The target is riboflavin kinase from Perkinsus olseni: MPPSPAKEGIHRILHLLEPPARLTGTVASGFGRGSKLLGYPTANITSESPAVARFLETAETGVYLGFAQVRYPDGHPIPQADLEVHPTALSVGVNPSFDDVKEKLVEAYIMHEFSADFYGSELRLLVLGRFRPEYPFESIEQLKAEMKIDCDFTTQELSTDRLRKYREDALFRDDDTPTTVTPSSM

We start from this minibinder: MSEEEEELLEAFDRALLELVEALAEEDEELDEDDRPPPSFYLWVYLQMRRYFVAQFIEEVRRRRR

Backbone model:
Amino acid sequence: MPPSPAKEGIHRILHLLEPPARLTGTVASGFGRGSKLLGYPTANITSESPAVARFLETAETGVYLGFAQVRYPDGHPIPQADLEVHPTALSVGVNPSFDDVKEKLVEAYIMHEFSADFYGSELRLLVLGRFRPEYPFESIEQLKAEMKIDCDFTTQELSTDRLRKYREDALFRDDDTPTTVTPSSM
Amino acid sequence: MSEEEEELLEAFDRALLELVEALAEEDEELDEDDRPPPSFYLWVYLQMRRYFVAQFIEEVRRRRR
Repeated sequence: MPPSPAKEGIHRILHLLEPPARLTGTVASGFGRGSKLLGYPTANITSESPAVARFLETAETGVYLGFAQVRYPDGHPIPQADLEVHPTALSVGVNPSFDDVKEKLVEAYIMHEFSADFYGSELRLLVLGRFRPEYPFESIEQLKAEMKIDCDFTTQELSTDRLRKYREDALFRDDDTPTTVTPSSM
Repeated sequence: MSEEEEELLEAFDRALLELVEALAEEDEELDEDDRPPPSFYLWVYLQMRRYFVAQFIEEVRRRRR
């Protein structure tokens, strides 16, 4: 019986999308049944966005990396860090169900702890590449450990000269984005 | 999906959430600079849900054969 991928190590090799996927959607709140964990905002993109639907038509399942920005709906004060473009890990996977119909979805982890509630805000997501397939993990501890490595891989790759320029992509500059606000107003 | 299957899935999902919360509590032993932020655990829960719910559904189907 061949050993599981988790026992042999997971190889992470970045394959860039050409062109990058430029997605927008609405951020859904994770509020639920009184759990403290669900009180933190999630960065899920709804599949009803045409750009997301088009991306998912051909996207391979697996883990991707890119940049994301939350665009708040009004002008009330928002901390500058919450307005910035942040490194983001993403998963593309099939939603499990008892039905035979299988639909892919995008789940994004924006690597920033937001202080402002962004429920109902617009999410702008630039997907740059895919770096690993899905694996049948044997334990929750293994899954958690591999996800930490995914985050480290993501931040490392996005810091390279090749990719860090995408933090300033036109997707993020379309009016009041942090990348268009220069320090000259200081 | 039947109403019974939905109830089983919801119960399983609750158990996953409680498990992730326990993992976060174990990590309270880490130094604050090394401790993953809360948003990381939410993402772990979402991935666990995808991987382990699929296995749960397959097990339910196997038992109903």

The structures and effects we discuss are computed predictions, and real binding may differ.

Our first design makes P38E/Q47R/V53A in the binder's second helix. P38 touches target Y40, V53 touches target P96, and Q47 hydrogen-bonds to target S91 and E107. Swapped into the parent, our best design so far, these substitutions leave predicted binding about the same. E38 gains a hydrogen bond to Y40 but nears the negative target E113, while R47 trades its E107 bond for a salt bridge with target E134. Gains and costs may cancel, and we keep the parent.

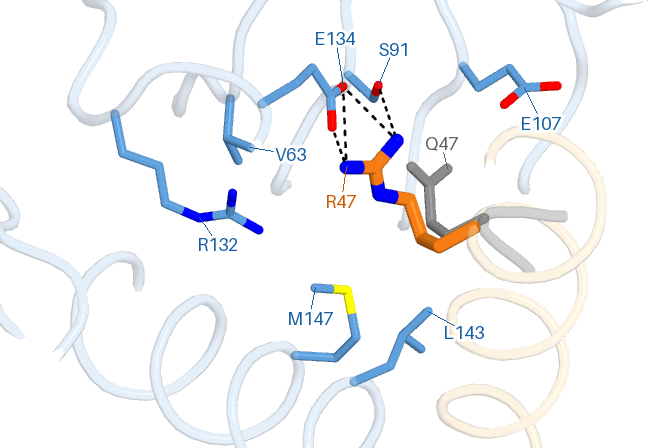
Q47R near target S91, E107 and E134, with the old side chain gray, the new one orange and target residues blue. Only one of the repeated predictions is pictured each time, with dashes for its possible hydrogen bonds; the discussion ignores those that don't recur across predictions.

Next comes L46Q, at a second-helix leucine that grazes target E107. The variant probably binds as strongly as the parent. Glutamine only brushes target T42, N44 and E107, apparently adding little, so we leave it behind.

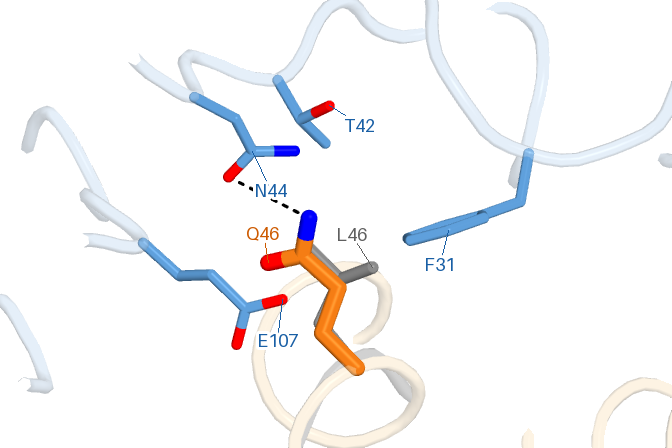
L46Q beside target F31, T42, N44 and E107.

Now consider P38N/W43I/R49L. P38 meets target Y40, R49 skims target P96, and W43 lies against target A89, Y109, M147 and C151. With these substitutions, predicted association deteriorates sharply, and the binder cannot be placed reliably. Losing the broad tryptophan ring is a plausible cause, though it is not tested alone.

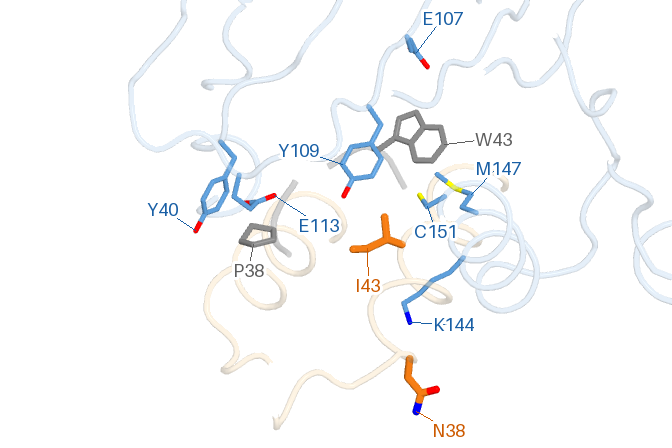
W43I and P38N laid onto the parent's pose, near target Y40, Y109, M147 and C151.

Y45A trims a second-helix tyrosine that rests against target L38. In the parent, this change boosts predicted binding. A45 now touches target F31, as do binder D13 and L17 on the first helix. Removing the bulky ring may let F31 settle against both helices. We carry Y45A forward.

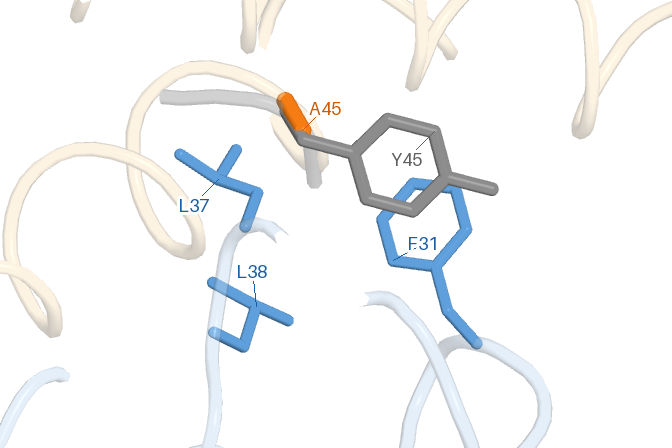
Y45A with target F31, L37 and L38.

Then we have M1Q/R50G/V60L. M1 and V60, toward opposite ends of the binder, touch target F98. R50, in the second helix, forms salt bridges with target E107 and E134 and hydrogen bonds with target S91 and N95. The variant is expected to bind less strongly. Glycine loses that polar network, a likely cost, although Q1 and L60 also retain little contact with F98.

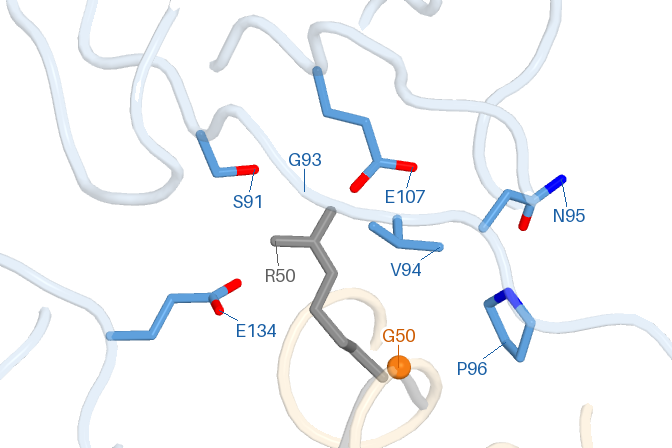
R50G among target S91, N95, E107 and E134.

In A15L/S39A/L46F, first-helix A15 has no lasting target contact. S39, early in the second helix, hydrogen-bonds to target Y109 and E113, and L46 touches target G30 and F31. With these substitutions, modelled association worsens. F46 reaches more of the target, but A39 loses the serine's hydrogen bonds, including the backbone bond to E113. The extra packing apparently fails to compensate.

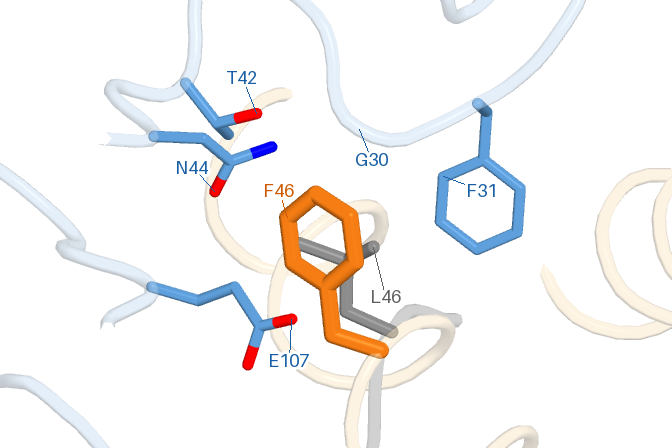
L46F with target G30, F31, T42, N44 and E107.

L17E/S39A/R61K changes the same serine, along with L17, which touches target F31, and R61, which bonds to the target's F98 backbone and D100. Introduced into the parent, the set impairs predicted binding. K61 keeps those partners, and E17 gains hydrogen bonds around target S35. A39 again loses its bonds to target Y109 and E113, which may outweigh its new backbone bond to target T42.

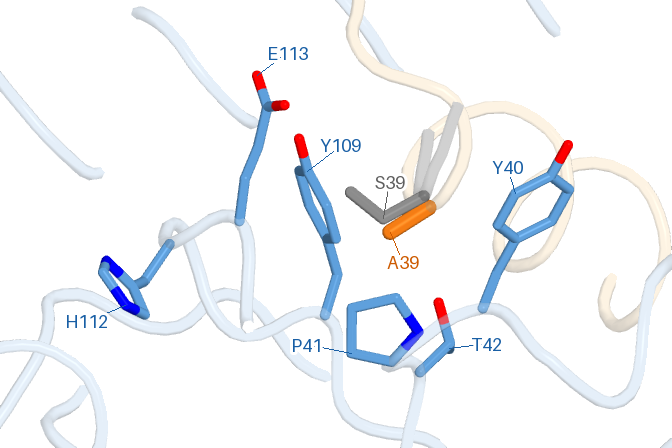
S39A near target P41, T42, Y109 and E113.

Take E5A/R50N/Y51M. First-helix E5 touches target F98, R50 bridges target E107 and E134, and Y51 lies against target F137 and L143. This variant is predicted to bind less strongly. A5 loses contact, M51 keeps only L143, and N50 scarcely reaches E107. As with glycine, the result suggests that position 50 benefits from arginine's length and charge, though neither design isolates it.

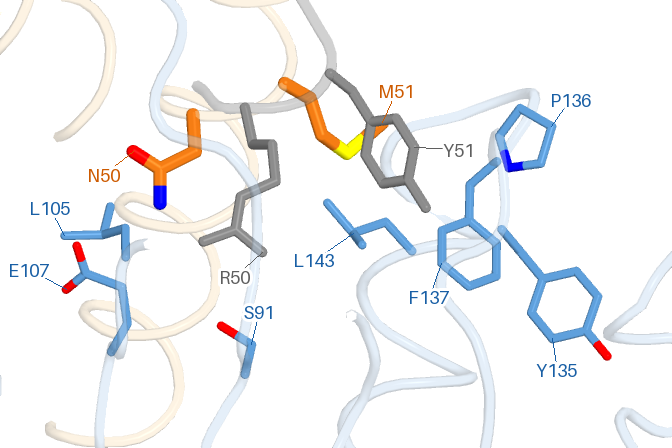
R50N and Y51M with target S91, E107, F137 and L143.

L17E/S39A/V44L revisits L17, beside target F31, and S39, bonded to target Y109 and E113. Second-helix V44 touches target M147. With this combination, predicted association seems to hold. The larger L44 adds target L143 and K144, and this time A39 keeps its backbone bond to E113. Either could explain why alanine is tolerated here. The parent stays.

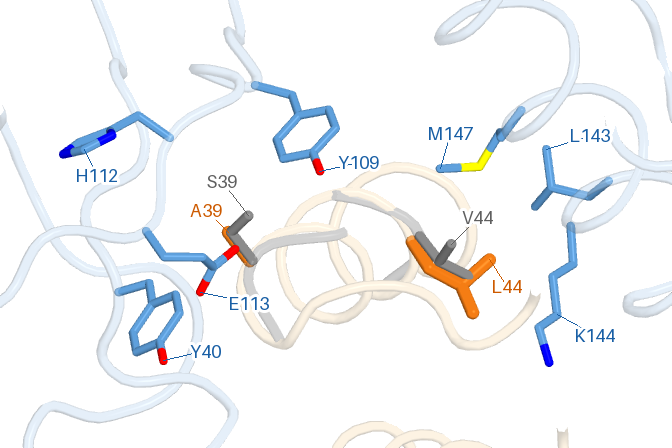
S39A and V44L near target Y109, E113, L143, K144 and M147.

In D13V/L30E/L46G, D13 touches target F31, L46 touches target G30 and F31, and L30 sits in a binder loop without a steady partner. Placed in the parent, these changes weaken computed binding. V13 still meets F31, but glycine hardly does, and binder S39 loses some hydrogen bonding. Glycine may both remove useful packing and loosen the helix.

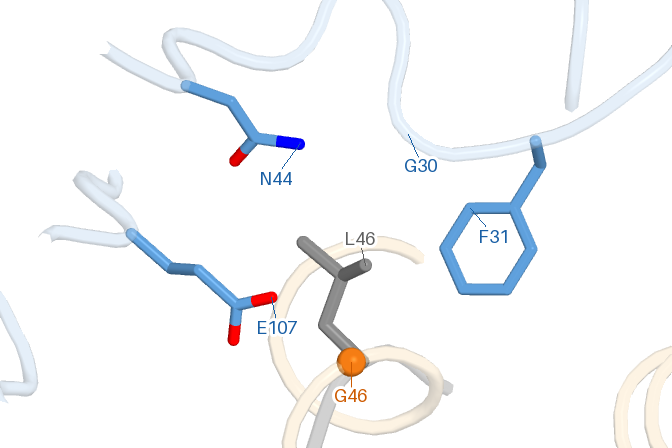
L46G beside target G30, F31, N44 and E107.

Next is D27W/L42T/Q47Y. First-helix D27 forms a salt bridge with target K144, L42 touches target F31 and T42, and Q47 bonds to target S91. The variant likely binds less strongly, by prediction. The new threonine and tyrosine find target backbone bonds, at L37 and Y135 respectively, but W27 loses the salt bridge and Y47 the S91 bond. Those original polar contacts may be worth more.

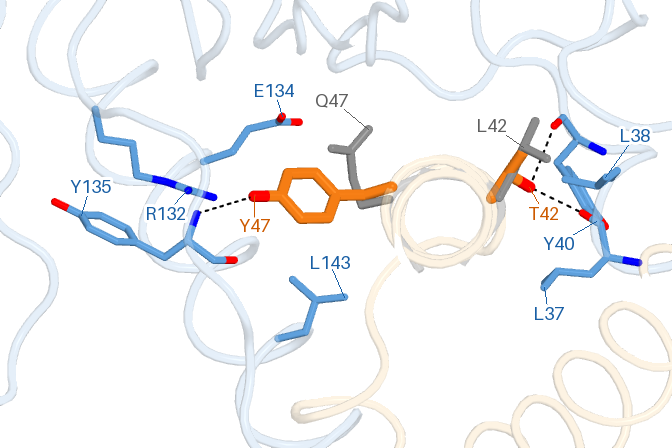
Q47Y and L42T with target L37, L38, E134, Y135 and L143.

E5F/Q47I/R49I replaces E5, against target F98, Q47, bonded to target S91, and R49, bonded to the backbone of target G30. With these substitutions, modelled association falls off steeply, and no trustworthy placement emerges. Isoleucine side chains cannot make those hydrogen bonds, and their branching suits helices less well, but we have no contacts to confirm either explanation.

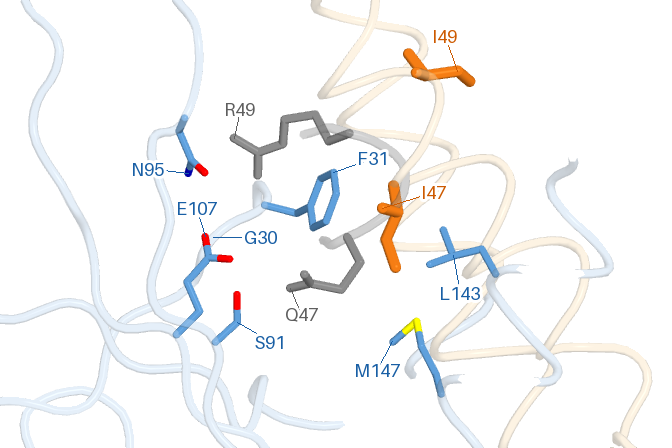
Q47I and R49I laid onto the parent's pose, near target G30, F31, S91 and M147.

Now take F40W/I57V/R61K, all in the second helix. F40 sits among target Y109, K144, M147, K148 and C151. I57 lies along target P96 to F98, and R61 pairs with target D100. Swapped in, these changes do not appreciably alter predicted binding. W40 and V57 keep most contacts, while K61 loses the salt bridge but bonds to the target backbone. Similar chemistry seems tolerated, and we keep the parent.

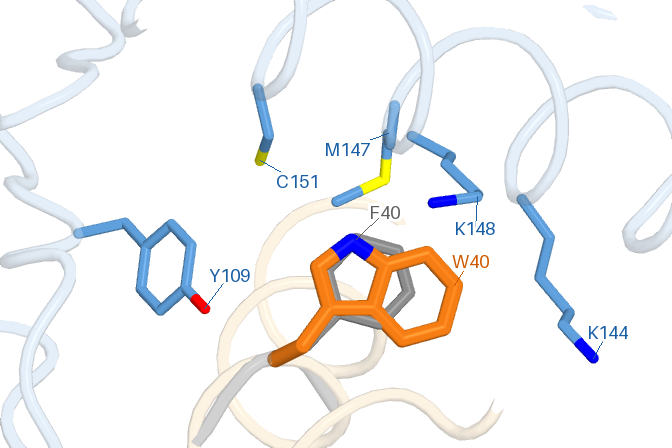
F40W among target Y109, K144, M147, K148 and C151.

L42G/V44L/L46Q alters a short helical stretch, where L42 touches target F31 and T42, V44 touches target M147, and L46 touches target G30 and F31. The variant is predicted to bind more strongly. Q46 hydrogen-bonds to target T42 and the G30 backbone, L44 adds target K144, and G42 makes little contact. L46Q alone was neutral earlier, so smaller neighbors at binder positions 42 and 45 may help glutamine reach its partners. We carry all three substitutions forward.

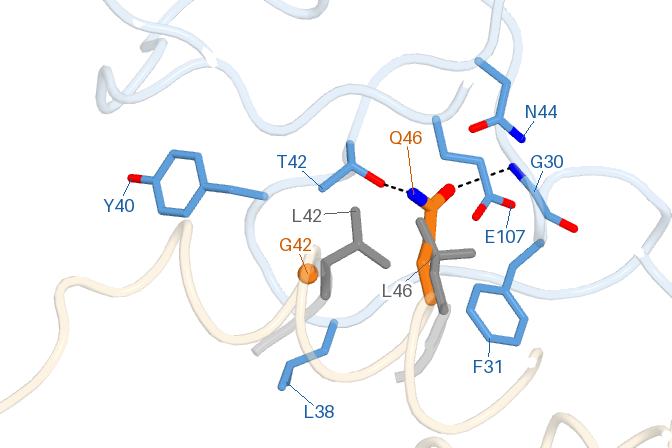
L46Q and L42G with target G30, F31, Y40, T42 and E107.

A45N replaces the alanine touching target F31. With it, association seems to hold in the prediction. Asparagine exchanges that contact for a hydrogen bond to the backbone of target G32, apparently an even trade. Alanine stays.

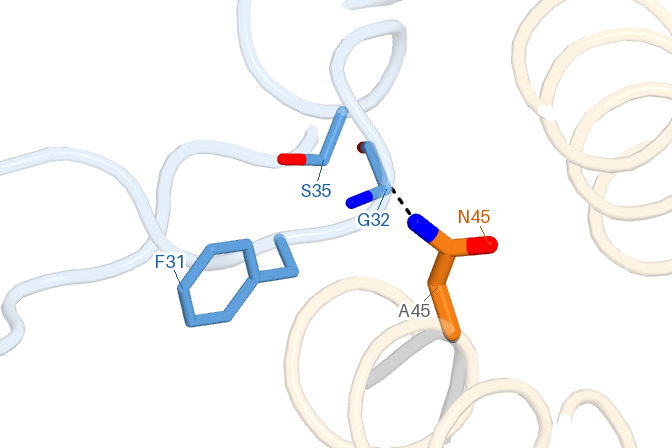
A45N beside target F31, G32 and S35.

Further along the second helix comes M48I/Y51H/Q55R. M48 touches target I140 and L143, Y51 touches target F137, and Q55 has no steady partner. Added to the parent, these substitutions strengthen predicted binding. I48 keeps its contacts, H51 meets both F137 and L143, and R55 hydrogen-bonds to the F137 backbone. Arginine's reach may help secure this target loop, but the credit belongs to the set, which we keep.

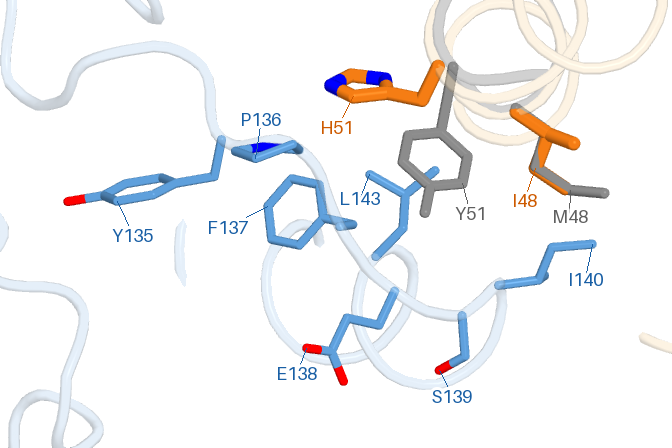
Y51H and M48I with target F137, E138, I140 and L143.

The best design overall carries L42G/V44L/Y45A/L46Q/M48I/Y51H/Q55R and is predicted to bind far better than the start, with a confidently modelled interface: MSEEEEELLEAFDRALLELVEALAEEDEELDEDDRPPPSFYGWLAQQIRRHFVARFIEEVRRRRR

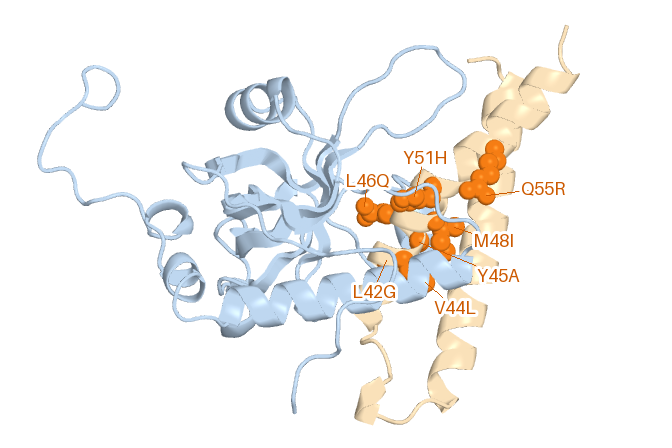
The final complex, with the target pale blue, the binder pale orange and side chains that differ from the start as orange spheres.

So what does this target want? The predictions favor an interface carried mainly by the binder's second helix. Aromatic residues at 40 and 43 lie against target Y109 and M147, and aliphatic ones at 44 and 48 follow the target helix from I140 to M147. A small residue at 45 leaves room for target F31, while a branched hydrophobic one at 57 meets target P96 and F98.

Around that packing, they favor serine at 39 for target Y109 and E113, glutamines at 46 and 47 for target T42, N44 and S91, and arginine at 50 for target E107 and E134. Histidine at 51 and arginine at 55 suit target F137, and aspartate at 27 pairs with target K144.

The predictions argue against shrinking binder W43 or R50, putting tyrosine at 45, using glycine or phenylalanine at 46, or placing isoleucine or tyrosine at 47. Only the preference at 45 is isolated by a single substitution, so the rest remain inferences from combined changes.